Mutations in a nanobody modelled against a bacterial transcriptional repressor

The site on this bacterial transcriptional repressor posed a mixed chemical problem: one nanobody had to accommodate charged helices, a strand with exposed nonpolar side chains and a cysteine-rich C-terminal segment. All structures and binding outcomes described here were predicted, and none was measured.

Target sequence: MTRDTKQRRAIREVFTREHRPLSTDEVLDAGRMLVPSLGIATVYRTINSLSAEGWIHPVDLPGEPARYERCGKPHHHHFICRGCGLAFDVAACPEDVERLAPPGFAVDAHELVLYGRCPGCCQA

Starting nanobody: DVQLVESGGGLVQPGGSLRLSCAASGDIFGILLSGWYRQAPGKQRELVATITYFGRANYADSVKGRFTISRDNAKNTVYLQMNSLRPEDTAVYYCNALKQEDDYPHTVYWGQGTLVTVSS

Structure prediction before any mutation:
Amino acid sequence: MTRDTKQRRAIREVFTREHRPLSTDEVLDAGRMLVPSLGIATVYRTINSLSAEGWIHPVDLPGEPARYERCGKPHHHHFICRGCGLAFDVAACPEDVERLAPPGFAVDAHELVLYGRCPGCCQA
Amino acid sequence: DVQLVESGGGLVQPGGSLRLSCAASGDIFGILLSGWYRQAPGKQRELVATITYFGRANYADSVKGRFTISRDNAKNTVYLQMNSLRPEDTAVYYCNALKQEDDYPHTVYWGQGTLVTVSS
């Protein structure tokens, strides 16, 4: 059983508006813009509750802190900015990625992670 | 499409202050990162500052402590407060926005720029 508190609503709004994978620290900082008294313990409990409900899921990126994103997005990948540390969604998927496998192998899934500089961190 | 309009540039003495504004209109849902850049004559455009929808900011080293980026989501406007201005801050300042598209990669939108001149 989960109450629809203003803290829970604020955390959902953060995920809805940021359009990217978020760490718990990012959720806390952003959520405090809506509910200044929001605490880290509430963020953890709310993230766990939202994950258990299937509203968000963990995004495990190599060498990165734990992040979470909304469930129900189309197939996508991720970009890590080495300048600001933000994670972004990458909607594009290379065609024919299955052809990288040796002949006769059946591909069930793939994941791509790109590293670089976002438009905010590169010379435009 | 997103339209960005900068304002607030002008002539200011060294040590002075200016506040730039970047008003966003159009299909603005999905903007996840906004920023200010500047370009001096004969130089490449360089990052000044960025800000996420809920206010996480990042700054170029050259402006840390002097410039503050902020936003007012009710007005869809991003600000750059520039304090302790120096002649080397003279440039055309551009705002941009990085928007998440539903079915495609992010799109970057740019304003037309506003001139800041810091001179005695």
């Amino acid at each position: 059983m989960t109450r629809d508190t203003k803290q829970r609503r604020a955390i959902r709004e953060v995920f809805t508006r940021e359009h990217r994978p978020l760490s718990t620290d990012e959720v806390l900082d952003a959520g405090r813009m809506l509910v200044p008294s929001l605490g880290i313990a509430t963020v953890y409990r709310t993230i766990n509750s939202l994950s258990a409900e299937g509203w968000i899921h963990p995004v495990d990126l190599p060498g990165e802190p734990a992040r979470y994103e909304r469930c129900g997005k189309p197939h996508h990948h991720h970009f890590i900015c080495r300048g600001c540390g933000l994670a972004f969604d990458v909607a594009a998927c290379p065609e024919d990625v299955e052809r990288l496998a040796p002949p006769g192998f059946a591909v069930d899934a793939h994941e791509l992670v790109l590293y670089g500089r976002c438009p905010g961190c590169c010379q435009a | 499409d997103v339209q960005l309009v900068e304002s607030g540039g002008g002539l200011v003495q060294p040590g002075g202050s200016l506040r730039l504004s970047c008003a966003a209109s159009g299909d603005i849902f999905g903007i996840l990162l906004s920023g200010w850049y500047r370009q001096a004559p004969g130089k490449q455009r360089e990052l000044v500052a960025t800000i996420t929808y809920f206010g996480r900011a990042n700054y170029a080293d050259s402006v840390k402590g002097r410039f503050t980026i902020s936003r007012d989501n009710a007005k869809n406007t991003v600000y750059l407060q520039m304090n302790s201005l120096r002649p080397e801050d003279t440039a055309v300042y551009y705002c941009n926005a990085l928007k998440q598209e539903d079915d495609y990669p992010h799109t970057v939108y740019w304003g037309q720029g506003t001139l800041v001149t810091v001179s005695s």

Numbering runs sequentially along each chain and follows no antibody scheme. All mutations were in the nanobody, and each candidate was compared with the baseline, the best design up to that point.

(1) L33F/T52D/Y53L/N58R greatly weakened predicted binding. In CDR2, Thr52 had rested against target Leu86 and Tyr53 against target Arg17, while Leu33 and Asn58 had only grazed the target. The candidate had no reliable pose. Placing a carboxylate beside a nonpolar leucine may have been costly, but the four mutations could not be separated.

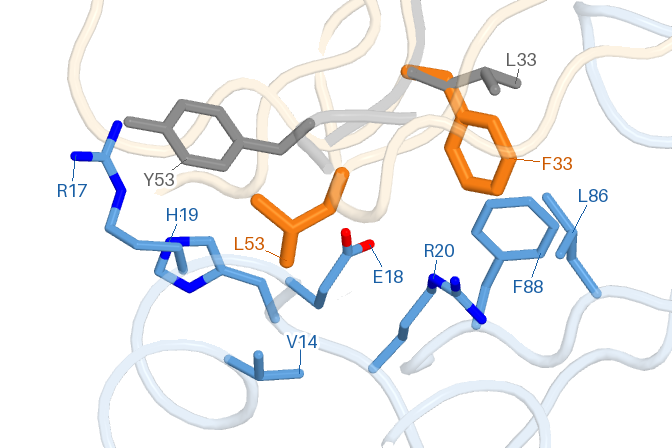
L33F and Y53L on the baseline pose near target Arg17, Leu86 and Phe88, with old side chains gray, new ones orange and target residues blue. The close-ups each come from a single predicted structure, whose polar contacts are dashed; only those that persist from model to model count as bonds in the text.

(2) The R56Y variant showed sharply reduced binding in the prediction. Arg56 of CDR2 had formed a salt bridge with target Asp29, and with tyrosine there the nanobody could not be placed confidently. A neutral ring was probably a poor substitute for a long, flexible cation beside this acidic helix.

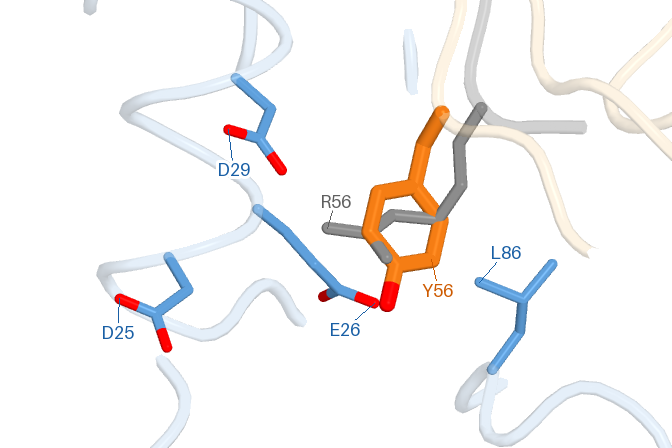
R56Y near target Asp25, Glu26 and Asp29.

(3) I31R/L32H/F54L/R56H was predicted to leave the nanobody far less able to bind. Ile31 had made no stable contact, but Leu32 had lain against target Phe88, and Phe54 had covered a helical patch including target Val14, Arg17, Glu18 and Ala30. Arg56 was also replaced. No dependable pose emerged, and no single mutation could be blamed.

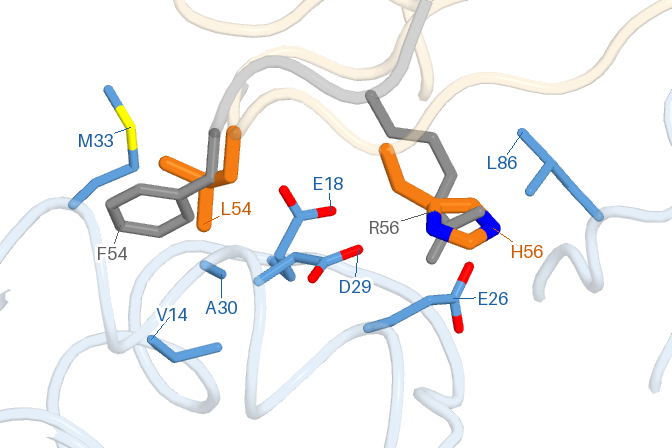
F54L and R56H near target Val14, Glu18, Asp29 and Ala30.

(4) N96F strengthened predicted binding. Asn96, at the base of CDR3, had lacked a steady partner, whereas Phe96 packed against target Gly120. Glycine has no side chain, so its exposed backbone plausibly suited a flat ring. Framework residues Tyr37 and Arg45 also gained hydrogen bonds to the backbone of target Gln123. This candidate became the baseline.

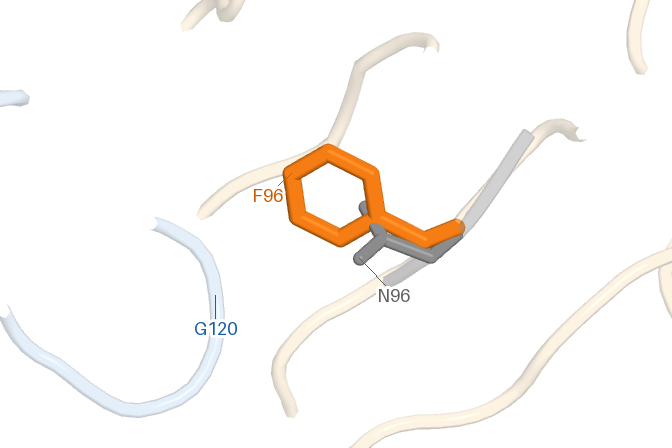
N96F beside target Gly120, with the earlier nanobody laid onto the new pose.

(5) The V108L variant showed essentially unchanged predicted binding. Both valine and leucine at this CDR3 position packed against target Pro119, suggesting room for either aliphatic side chain. Arg45 lost its hydrogen bond to target Gln123, and framework Trp110 lost contact with the same residue. The baseline was retained.

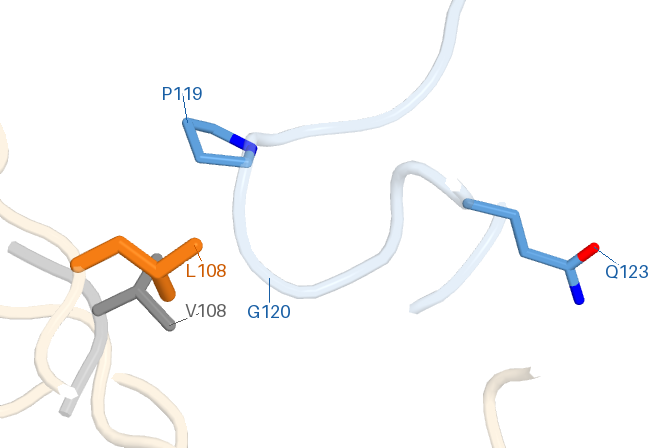
V108L near target Pro119, Gly120 and Gln123.

(6) F96L was expected to leave the nanobody much less able to bind. The ring lying on target Gly120 gave way to a branched side chain, and no credible pose remained. Hydrophobicity alone therefore seemed insufficient. The contacts did not explain why leucine abolished a pose when the original asparagine had allowed one.

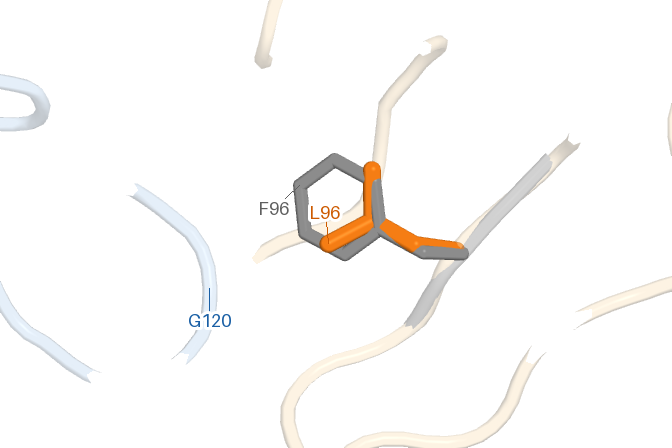
F96L beside target Gly120, on the baseline pose.

(7) Y53P/F96N/Q100R/D102G severely weakened modelled binding. In the baseline, Tyr53 had hydrogen-bonded to target Arg20 and touched Ala30, Gln100 had bonded to the backbone of target His19, and Asp102 had only brushed that histidine. The candidate altered all three, removed the Phe96 ring and could not be positioned reliably. The losses may have compounded.

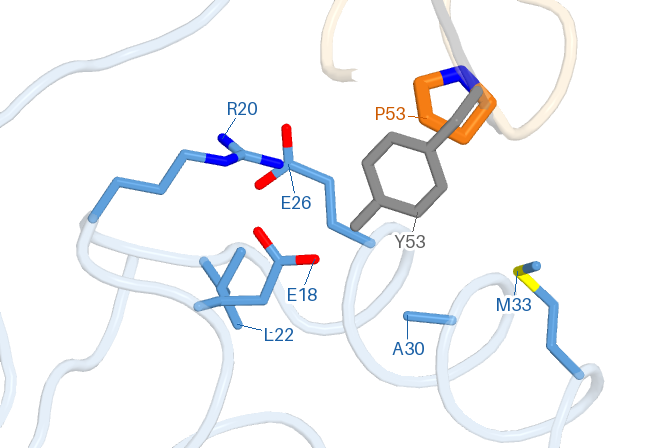
Y53P near target Glu18, Arg20 and Ala30, on the baseline pose.

(8) The L33R variant showed a large drop in predicted binding. Leu33 of CDR1 had packed against target Cys84, and arginine yielded no trustworthy pose. A long, charged side chain was probably hard to accommodate on this largely nonpolar surface.

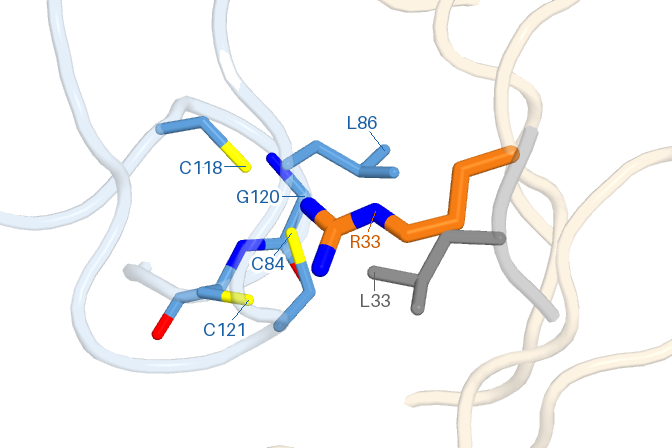
L33R near target Cys84, Leu86 and Cys118.

(9) L98I was predicted to leave the nanobody far less able to bind. Leu98 of CDR3 had contacted target Phe88, Cys118 and Pro119, but isoleucine kept only Pro119. The pose shifted: Phe29 and Leu32 met target His19, while Tyr37 lost its hydrogen bonds to the backbone of target Gly120 and Gln123. Branching closer to the main chain apparently spoiled a close fit.

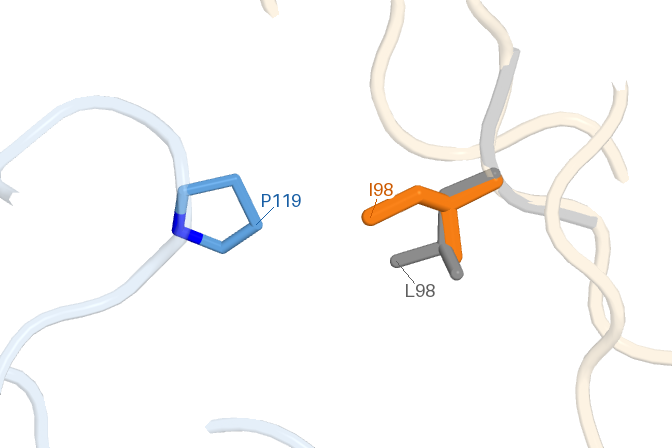
L98I beside target Pro119, with the earlier nanobody laid onto the new pose.

(10) R56N greatly weakened predicted binding, and no convincing pose was found. In this baseline, Arg56 had sat near the like charge of target Arg67, without the earlier salt bridge. A neutral residue might have relieved that repulsion, so the contacts did not account for the loss.

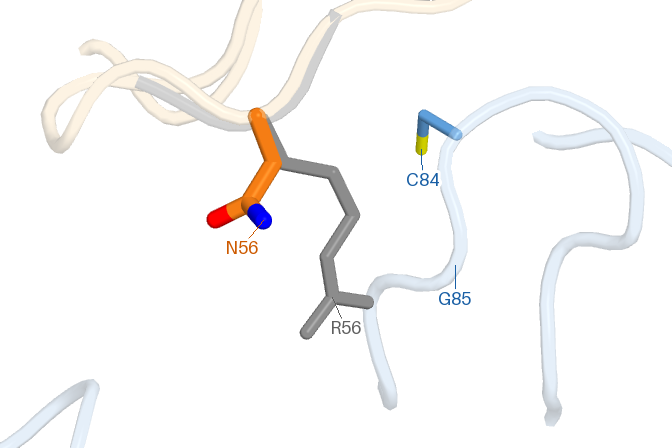
R56N near target Cys84 and Gly85, on the baseline pose.

(11) The L32R/F54N/F96M/Y104F variant showed much reduced binding in the model. Leu32 had packed against target Arg20 and Phe88, Phe54 against Glu26, Asp29 and Leu86, and Phe96 against Gly120. Tyr104 had scarcely reached target Asp89. No pose was well supported. Losing two rings and putting a cation beside target Arg20 could each have contributed.

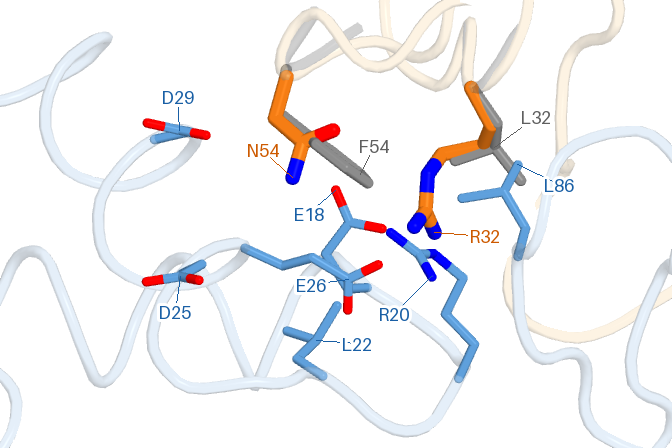
L32R and F54N near target Arg20, Glu26, Asp29 and Leu86, on the baseline pose.

(12) Y53W/A57P/P105T/V108L was predicted to leave the nanobody better able to bind. Where Tyr53 had bonded to target Arg20 and touched Ala30, Trp53 spread across Arg17, Glu18 and Ala30 and hydrogen-bonded to Glu18. Positions 57 and 105 made no stable contact before or after, and Leu108 stayed on target Pro119. Tyr104 gained contact with target Val90, while Arg45 lost its bond to Gln123. The broad indole was a plausible contributor, although Y53W was never tested alone. All four mutations entered the baseline.

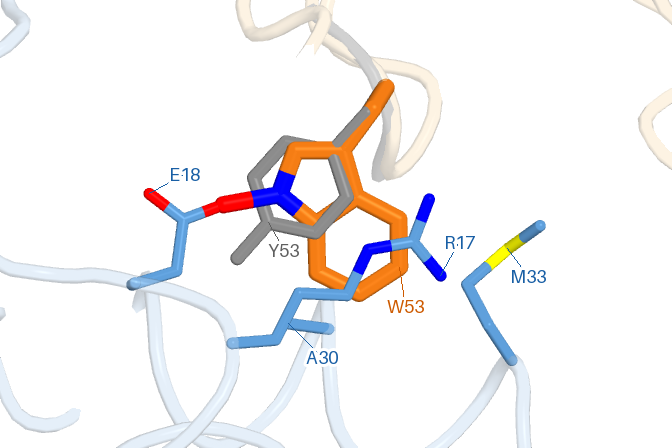
Y53W near target Arg17, Glu18, Ala30 and Met33, with the earlier nanobody laid onto the new pose.

(13) F29D strengthened predicted binding. Phe29 of CDR1 had by then only grazed target Arg17, and Asp29 had no steady partner. Elsewhere, Arg45 regained its bond to target Gln123 and Asn58 bonded to the backbone of target Cys84, while Phe54 left target Leu86 and Leu98 left Cys118. The benefit seemed indirect, perhaps because replacing a little-used ring with a soluble group let the nanobody settle differently. The mutation was carried forward.

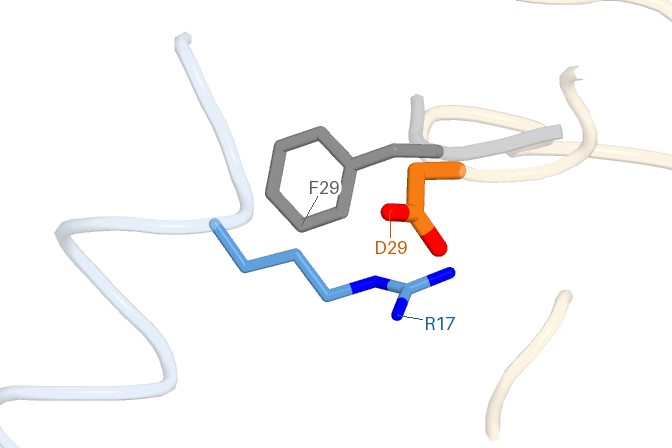
F29D near target Arg17.

(14) The W53L variant showed reduced predicted binding. Trp53 had covered target Arg17, Glu18, Ala30 and Met33, whereas leucine only skimmed the area and could not supply the side-chain hydrogen bond to Glu18. Tyr37 and Arg45 also lost their bonds to target Gln123, despite some new packing elsewhere. The position appeared to favor a large ring bearing a hydrogen-bond donor, and Trp53 was kept.

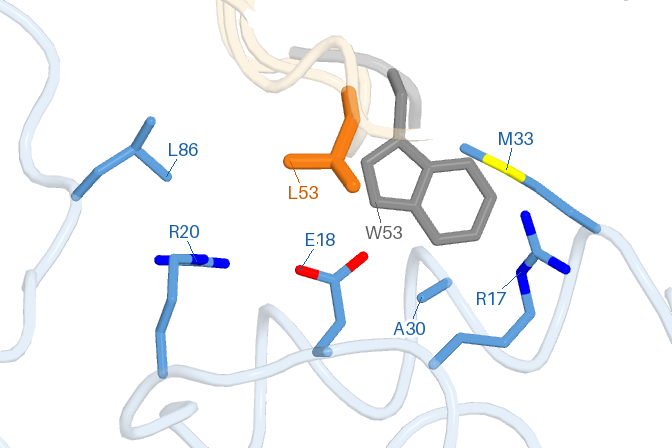
W53L near target Arg17, Glu18, Ala30 and Met33.

(15) H106Y was expected to leave the nanobody less able to bind. Tyr106 in CDR3 preserved the histidine's packing on target Phe88 and added a hydrogen bond to the backbone of Asp89. However, Asp103 lost its salt bridge with target Lys73, and Asn58 and Gln100 lost their bonds to the target backbone. These losses probably outweighed the local gain, and the baseline stood.

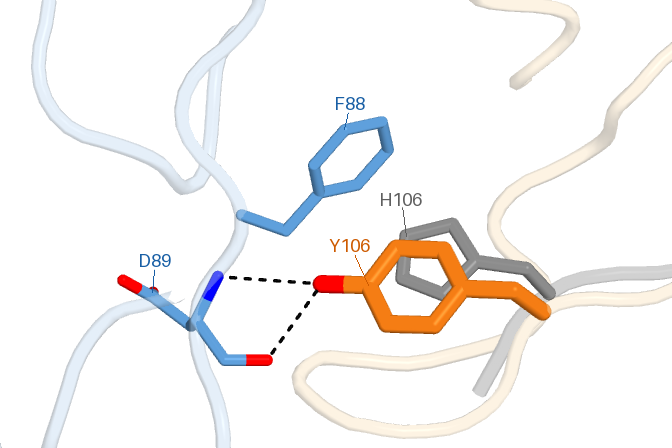
H106Y near target Phe88 and Asp89.

The best design overall was candidate 13, carrying F29D/Y53W/A57P/N96F/P105T/V108L. It was predicted to bind far better than the starting nanobody, with moderate confidence in the modelled interface.

Final nanobody: DVQLVESGGGLVQPGGSLRLSCAASGDIDGILLSGWYRQAPGKQRELVATITWFGRPNYADSVKGRFTISRDNAKNTVYLQMNSLRPEDTAVYYCFALKQEDDYTHTLYWGQGTLVTVSS

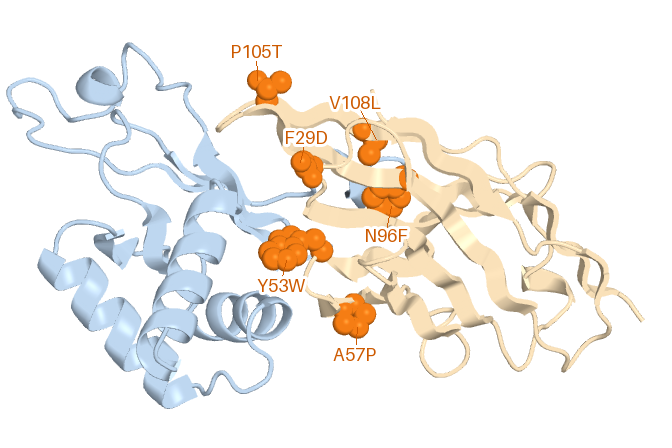
The final complex, with the target pale blue, the nanobody pale orange and side chains differing from the start shown as orange spheres.

Against the target's C-terminal segment, the predictions favored a flat ring at nanobody position 96 on Gly120, leucine at 98 between Phe88 and Pro119, and valine or leucine at 108. Framework Tyr37 and Arg45 supplied hydrogen bonds to the target backbone there. Nanobody Leu32, Leu33 and His106 covered the surface formed by target Cys84, Leu86 and Phe88, and Gln100 and Asp103 added polar links to target His19 and Lys73.

On the helices, the predictions favored a large, hydrogen-bonding aromatic at nanobody position 53 and arginine at 56, which paired with target Asp29 in the final model. Phe54 packed alongside, although it was never varied alone. At the peripheral position 29, aspartate was preferred to phenylalanine. The predictions disfavored arginine at 33, leucine at 53 or 96, isoleucine at 98, tyrosine at 106 and every tested replacement of Arg56.